Side-chain changes in a minibinder directed at a NusG-like domain

The target was a NusG-like N-terminal domain-containing protein from Enterobacterales, represented by this sequence: MTDSIYPAWFVVKAKHNQERRAESSLLSQGVKCYLPVVATSSMRSSQKLNQMRDAPLFPGYLFAYFDPEVIHTTEVKNTRGVSGLVNFGGAPAIITDSQMCDMREVINARSGVLSADSVPVKGEAIEITNGMFEALEGVYEEPDGLRRSMVLITVLGKQVRRSVSNKDFRFA

The starting design was a minibinder of 74 residues: SDEKERDRRHLLRFVRVLAREGRLVFGLLKIIYEIIADEMGDELVTPEDRREADEALRAGDPRAAARVLKKILQ

Computed backbone of the complex, before any changes:
């Protein structure tokens, strides 16, 4: 007796800024899709921000539900707006129905908290947790690459702007 | 690039929110890790971090997985 894991959810990689095109194209082939988005700040002035009130939670990615024996993965990969499937361990990454349910519940419950406005802002208080400046307090200024940030700390009564590893400070 | 940095910070904020609220979803953490490993890996994931993440995911330990992901994304 063989237990099939299909149909299942797959992780689809979309071409740059073509998540909605990929979603529409897959739907037209009978492939169920889920494209999670988060709210962004909207302008309430006389001019609205065009086209970007919601942004993909995972930029460049969406989820597709299908049976590879019915719709081959090659067809999905060749769909307009799609650049491929995410692989893990040499095979396409798969999300079970139970995992997708759990994910949707969390995303729906947290949609207001996940807004783009929740990124770190200049001036947020920090504490250095490692290194030469350990235990000193300061403020976050801006990113300095992927793994470091520029911070302002006070040393001997003088403010010093320093690049610090993201692992070496925390937000207060 | 600036776009990749924004995406990284967005994911980190998401992981931090999930961890702070005590609501950890193993499947979501697995997906975030798989995206990081596949698309961002060499710049963000050291061999030690990869082993630690793999162990947490294999064990089904969402708290350990969240800790590793926060370390990687920070």
């Amino acid at each position: 007796m063989t237990d099939s894991i299909y149909p299942a959810w797959f992780v689809v990689k979309a071409k740059h800024n073509q998540e909605r095109r990929a979603e529409s194209s897959l739907l037209s082939q009978g492939v169920k899709c889920y494209l999670p988005v988060v709210a962004t700040s909207s302008m309430r002035s006389s001019q609205k921000l065009n086209q970007m009130r919601d942004a993909p939670l995972f930029p460049g990615y969406l989820f597709a539900y299908f049976d590879p024996e019915v719709i081959h993965t090659t067809e999905v990969k060749n769909t307009r707006g799609v650049s491929g499937l995410v692989n893990f361990g040499g095979a396409p990454a798969i999300i079970t129905d139970s995992q997708m349910c759990d994910m949707r519940e969390v995303i729906n419950a947290r949609s207001g908290v996940l807004s783009a406005d929740s990124v770190p802002v200049k001036g947020e208080a920090i504490e250095i947790t490692n290194g030469m400046f350990e235990a000193l307090e300061g403020v976050y200024e801006e990113p300095d690459g992927l793994r470091r940030s520029m911070v302002l700390i006070t040393v001997l009564g003088k403010q010093v702007r320093r690049s610090v590893s993201n692992k070496d400070f925390r937000f207060a | 690039s600036d776009e990749k940095e924004r995406d990284r910070r967005h994911l980190l904020r998401f992981v931090r929110v999930l961890a702070r609220e005590g609501r950890l979803v193993f499947g979501l953490l697995k997906i975030i890790y798989e995206i990081i490993a596949d698309e961002m890996g060499d710049e963000l994931v050291t061999p030690e971090d990869r082993r630690e993440a793999d162990e947490a995911l294999r064990a089904g330990d969402p708290r350990a997985a969240a800790r590793v992901l926060k370390k990687i994304l920070q």

The site was largely hydrophobic. The binder's first helix lay along target Leu57, Phe58, Val113 and Leu114, while its second covered target Phe58, Tyr61, Phe63, Phe88, Ile95 and Met103. Target Lys13 and Arg110 formed salt bridges with the binder. All structures and outcomes were computed rather than measured, with each variant judged by how a model scored its predicted interface. Each mutant was built on, and compared with, the best design up to that point, called the baseline.

The first mutant, L28R with L44Q, came out behind in the prediction, and no reliable complex was obtained. Binder Leu28, in the second helix, had rested against target Phe58, Met103 and Val106, whereas loop residue Leu44 had no consistent partner. A charge in that nonpolar patch was the likelier cause, although the changes were not separated.

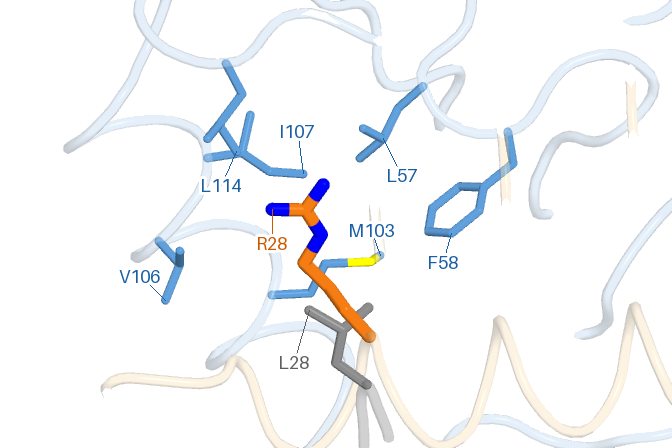
L28R beside target Phe58, Met103 and Val106, with the old side chain gray, the new one orange and target residues blue. These views use one predicted model apiece and draw its polar contacts as dashes; the text counts only contacts that most of the models share.

D2R was predicted to be neutral and was not kept. The binder moved on the target, but neither aspartate nor arginine made a lasting contact from the start of the first helix, which probably explained the tolerance of a charge reversal.

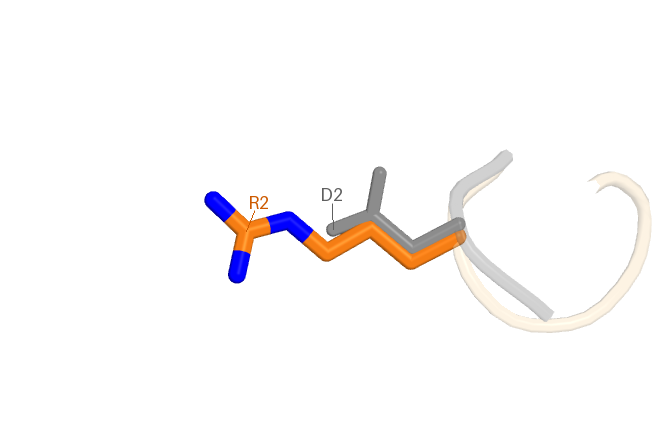
D2R, with the old binder laid onto the new pose and no target residue near enough to draw.

Together, E34F and A37E were far superior by the score and formed the new baseline. In the binder's second helix, Glu34 had leaned on target Phe88; Phe34 kept that contact and reached target Ala93. Position 37 had no steady partner in either design, while binder Lys30 gained contacts with target Ile95 and Gln99. Replacing a carboxylate with a hydrophobic ring plausibly suited this nonpolar surface, but the gain belonged to the pair.

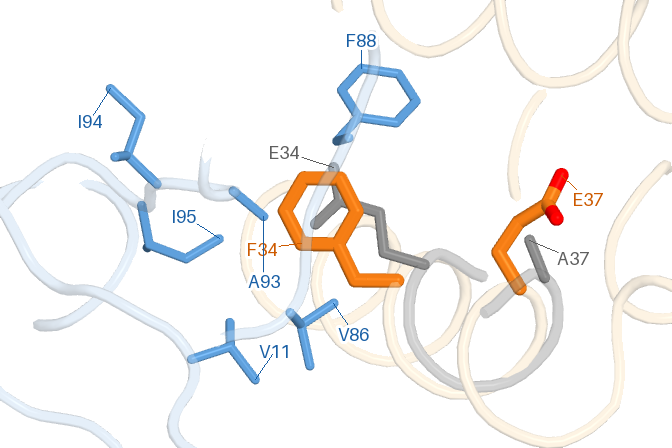
E34F and A37E with target Val86, Phe88, Ala93 and Ile95.

The combination of L11M and I35E was expected to hurt greatly, and the binder could no longer be placed with confidence. Its Leu11 and Ile35 had approached target Phe58 from different helices, with Ile35 also meeting target Tyr61. Since methionine preserved the nonpolar character of leucine, suspicion fell mainly on the glutamate, which would be costly to strip of water against aromatic rings.

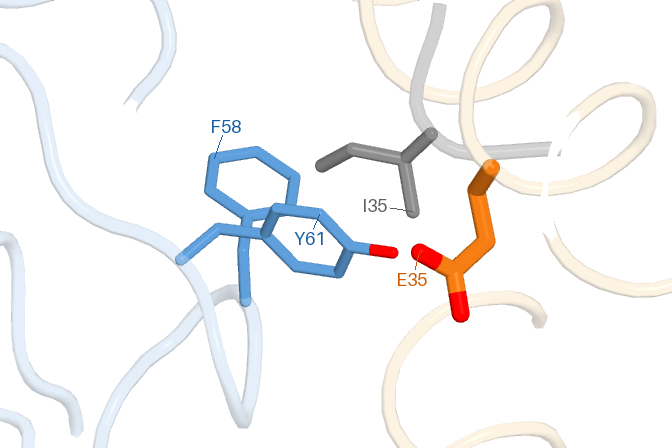
I35E laid onto the earlier pose, beside target Phe58 and Tyr61.

H10V with I31F came out level, leaving the baseline unchanged. Binder His10 had hydrogen-bonded to the backbone of target Leu57, whereas valine only grazed target Ala116. At binder position 31, phenylalanine retained target Phe58 and Phe63 but exchanged Ile95 and Met103 for Val11 and Tyr61. The changes may have offset each other, or each may have mattered little.

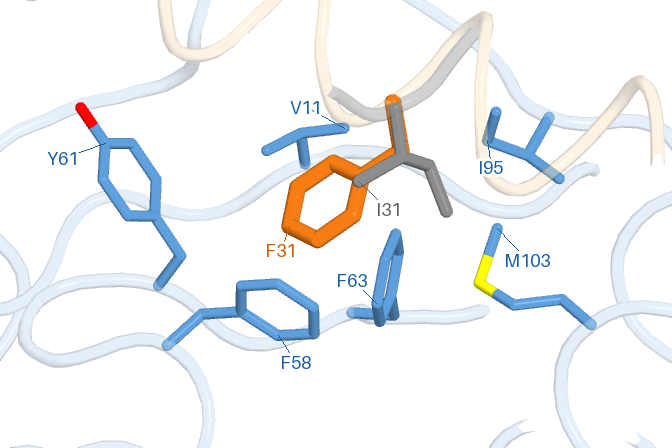
I31F among target Val11, Phe58, Tyr61 and Phe63, with the old binder laid onto the new pose.

F26L and K30A, early in the second helix, were jointly predicted to be harmful. Binder Lys30 had lain against target Ile95 and hydrogen-bonded to target Gln99 and the Ile94 backbone. Alanine did none of this, and the binder shifted. As its Phe26 had merely brushed Gln99, the lysine seemed the more important loss.

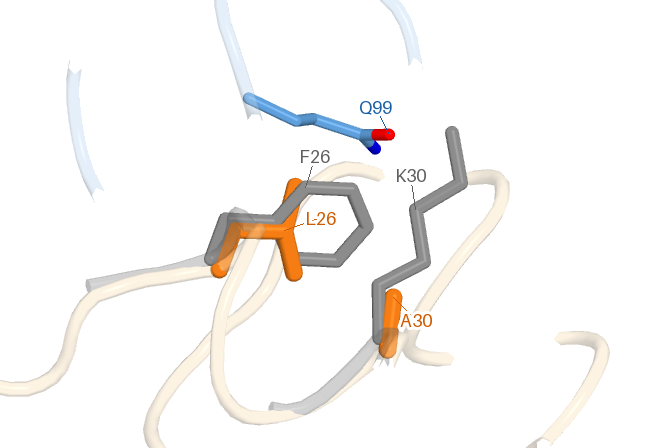
K30A and F26L near target Gln99, with the old binder laid onto the new pose.

The mutant carrying E21Y and L28W was inferior by the score. Binder Tyr21 replaced a salt bridge to target Arg110 with a hydrogen bond and packing. Binder Trp28 kept target Phe58 and Met103 and added Pro36, Leu57 and Ile107, but the pose changed and binder Asp38 lost its packing against target Tyr61. The added bulk, the lost charge pair, or both could have outweighed the new contacts.

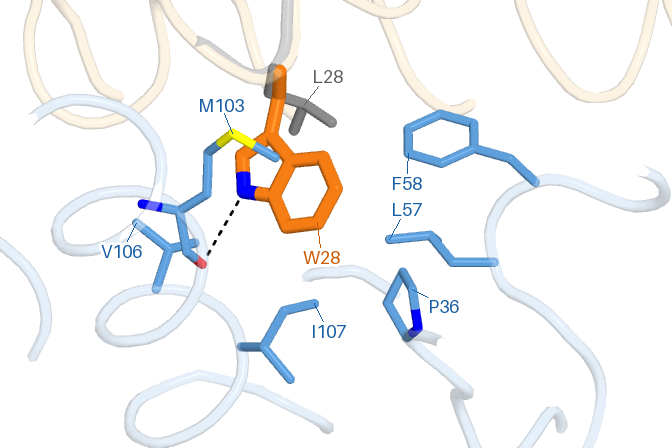
L28W among target Pro36, Phe58, Met103 and Ile107, with the old binder laid onto the new pose.

I31M alone was predicted to be beneficial and was carried forward. Like phenylalanine before it, methionine contacted target Val11, Phe58, Tyr61 and Phe63, giving up Ile95 and Met103. The binder resettled, bringing its Phe34 against target Val11 and its Phe26 against target Gln99. A flexible, unbranched side chain may have fitted among the aromatic rings more easily than isoleucine.

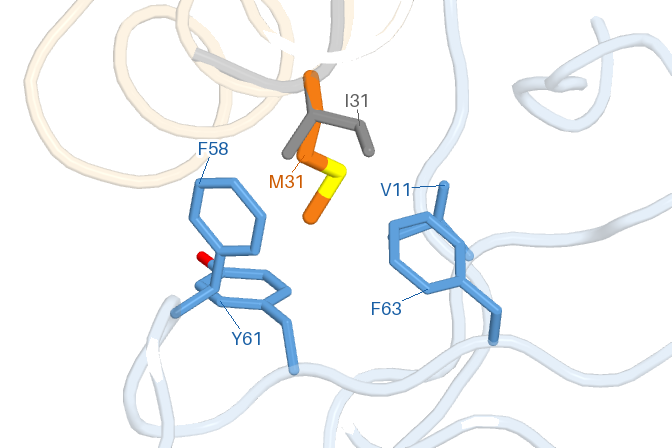
I31M with target Val11, Phe58, Tyr61 and Phe63, the old binder being laid onto the new pose.

In the first helix, L18Y was predicted to be deleterious. Leucine had made only glancing contact with target Val106 and Leu114, while tyrosine pressed against Val106 and Arg110. The pose shifted and the neighbouring binder loop rearranged its contacts, suggesting that the larger ring was awkward to accommodate.

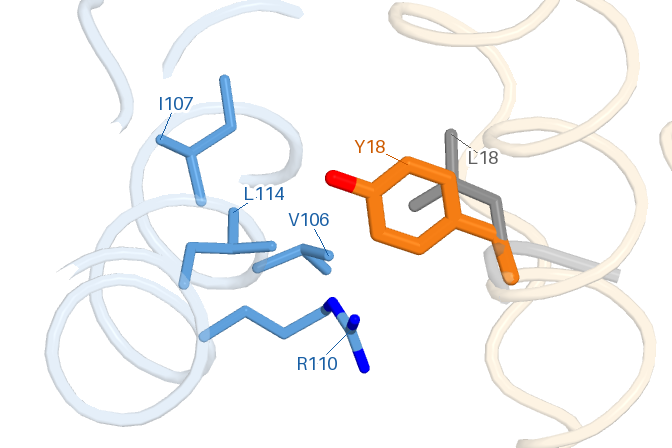
L18Y beside target Val106, Ile107, Arg110 and Leu114.

K30Y with L44F fell far behind in the prediction and gave no dependable pose. Tyrosine removed the flexible amine through which binder Lys30 had bonded to target Ile94 and Gln99. This agreed with the earlier loss of that lysine, although binder Leu44, despite lacking a steady target contact, might have mattered to the fold.

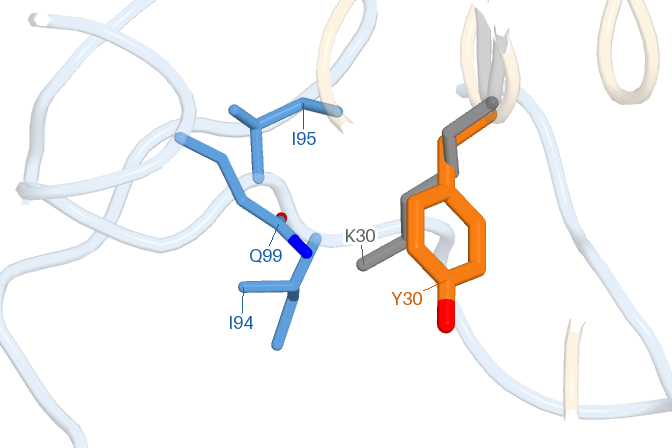
K30Y beside target Ile94, Ile95 and Gln99.

M31R with F34V was predicted to be strongly harmful, and the binder's placement became uncertain. Arginine introduced a charge where binder Met31 had met target Val11 and the aromatic cluster, while valine shortened the side chain that had reached target Phe88 and Ala93. Either could have disrupted the hydrophobic face of the second helix.

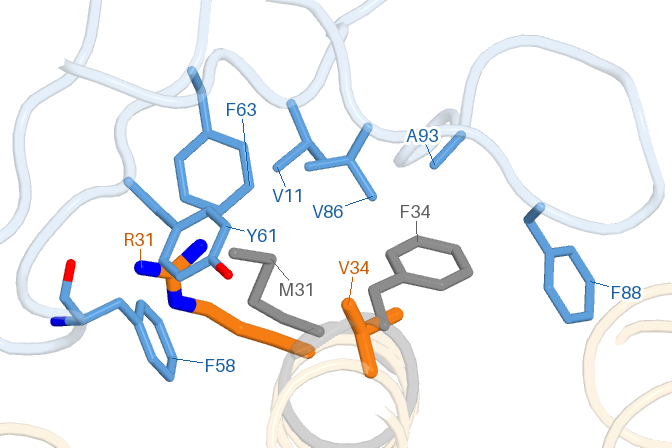
M31R and F34V laid onto the earlier pose, with target Val11, Phe58, Tyr61, Phe63 and Phe88.

F26I with M31A came out ahead in the prediction and became the baseline. Binder Ile26 maintained contact with target Gln99, and Ala31 sat against target Phe63 and Met103. In the adjusted pose, binder Ile32 reached target Phe58. Position 31 evidently did not require bulk, and alanine perhaps let the helix settle differently, though its effect was not isolated.

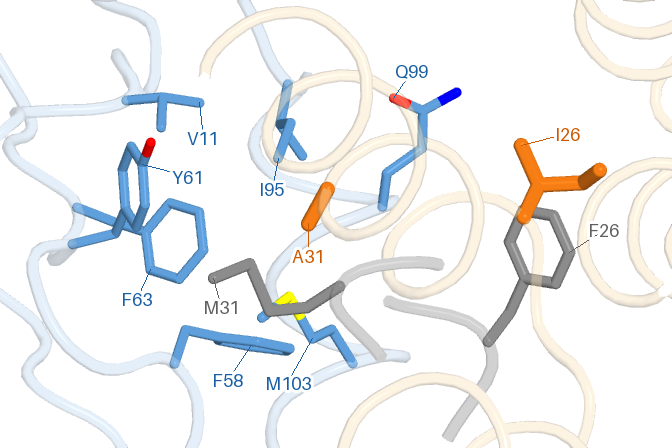
M31A and F26I with target Phe58, Phe63, Gln99 and Met103.

By the score, R20Y was inferior. Binder Arg20, in the first helix, had no regular partner, whereas tyrosine met target Pro120 and Asn166 and bonded to the latter through its backbone. These added contacts did not explain the decline.

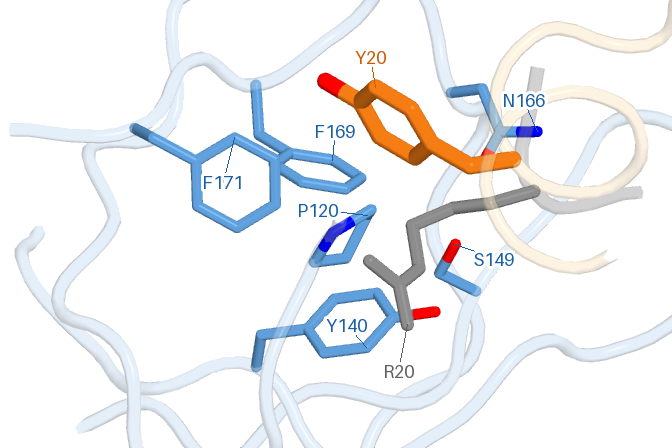
R20Y near target Pro120, Tyr140 and Asn166, with the old binder laid onto the new pose.

F14I was expected to help and was retained. Isoleucine preserved the contacts with target Leu57 and Phe58 and added Leu114. Earlier in the same helix, binder Glu5, Arg6 and Arg8 gained contacts with target Pro143, Val119 and Asn166, respectively. The smaller hydrophobic side chain may have allowed more of the helix to lie against the target.

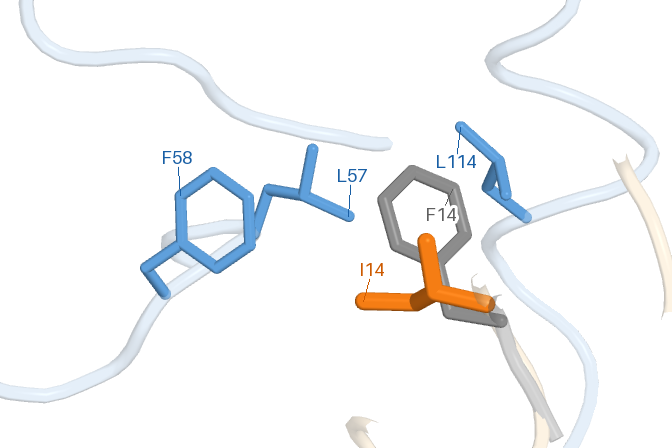
F14I with target Leu57, Phe58 and Leu114, the old binder being laid onto the new pose.

Pairing R8W with H10R was predicted to be deleterious. Binder Arg8 had touched target Asn166 and bonded to the Leu146 backbone, but tryptophan found no stable partner. Binder Arg10 kept the bond to the target Leu57 backbone yet lost target Ser118, and binder Ile14 withdrew from Leu57 and Phe58. The original polar contacts probably helped to seat this helix.

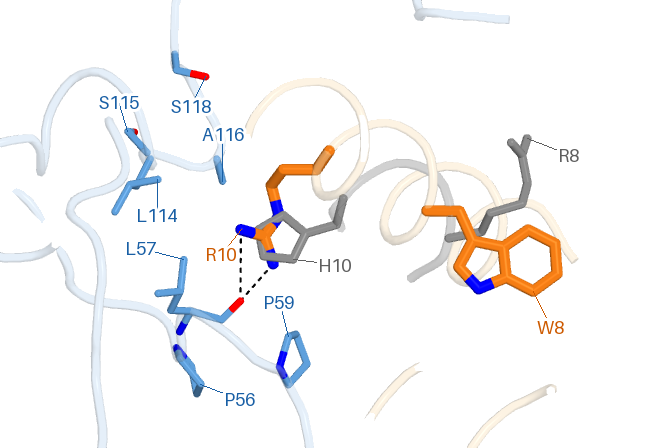
H10R and R8W with target Leu57, Ala116 and Ser118.

F34I was predicted to be harmless, but offered no advantage and was not adopted. Isoleucine retained target Phe88 and Ala93, trading Ile95 for Val11 and Val86. Binder position 34 thus appeared to need a substantial hydrophobic side chain, though not necessarily a ring.

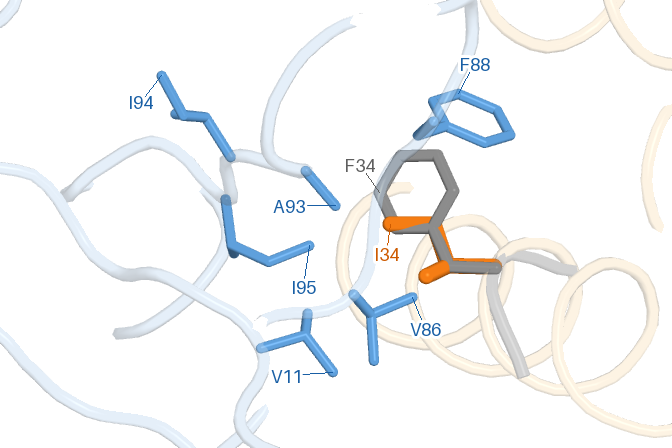
F34I among target Val11, Val86, Phe88 and Ala93.

R23L, in the loop after the first helix, left the score about the same and was set aside. Leucine removed a positive charge close to target Arg110 and lay against that residue and Val106. Binder Leu18 lost those same partners, however, so any benefit may have been cancelled.

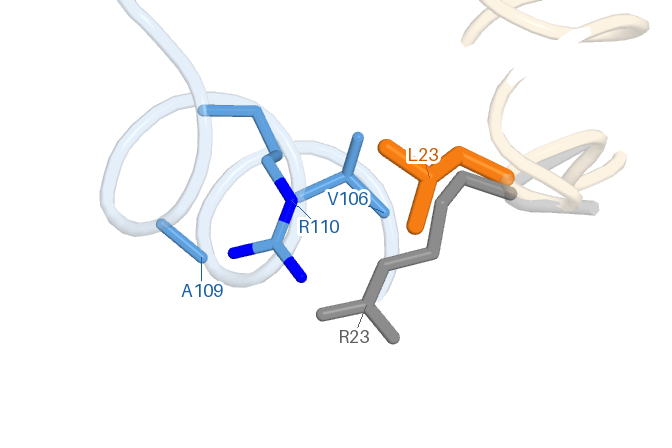
R23L beside target Val106, Ala109 and Arg110.

I35Y was neutral in the prediction, and the baseline stood. Tyrosine preserved the contacts with target Phe58 and Tyr61 and added Pro59, while binder Leu11 lost Phe58. Alongside the glutamate mutant, this suggested that position 35 tolerated extra size more readily than negative charge.

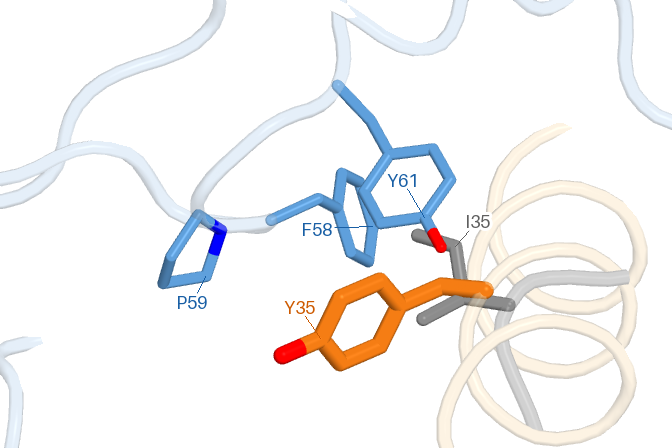
I35Y beside target Phe58, Pro59 and Tyr61.

The best design overall carried F14I, F26I, I31A, E34F and A37E. It was far superior to the start by the score, and its interface was predicted with confidence.

Its sequence was: SDEKERDRRHLLRIVRVLAREGRLVIGLLKAIYFIIEDEMGDELVTPEDRREADEALRAGDPRAAARVLKKILQ

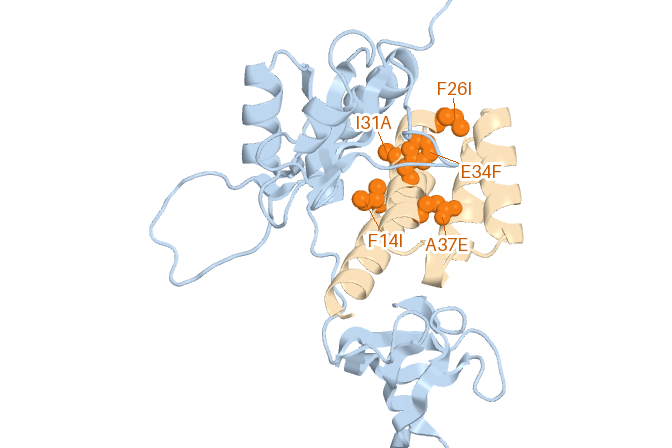
The whole final complex, with the target pale blue, the binder pale orange and side chains that differ from the start as orange spheres.

Taken together, the predictions favored two helices presenting a hydrophobic face around target Phe58. Binder Leu11, Ile14, Leu28, Ile32 and Ile35 carried that face, with isoleucine preferred to phenylalanine at position 14 and tyrosine tolerated at 35. Binder position 31 suited a flexible or small nonpolar residue, and position 34 a sizeable hydrophobic one against target Phe88 and Ala93. Around this core, the best design kept hydrogen bonds from its Arg8, His10 and Lys30, and a salt bridge from its Glu21 to target Arg110. The predictions disfavored tyrosine at binder positions 18 and 20. On the less direct evidence of paired changes, they also disfavored charge at 28, 31 or 35, tryptophan at 28, and replacement of Lys30.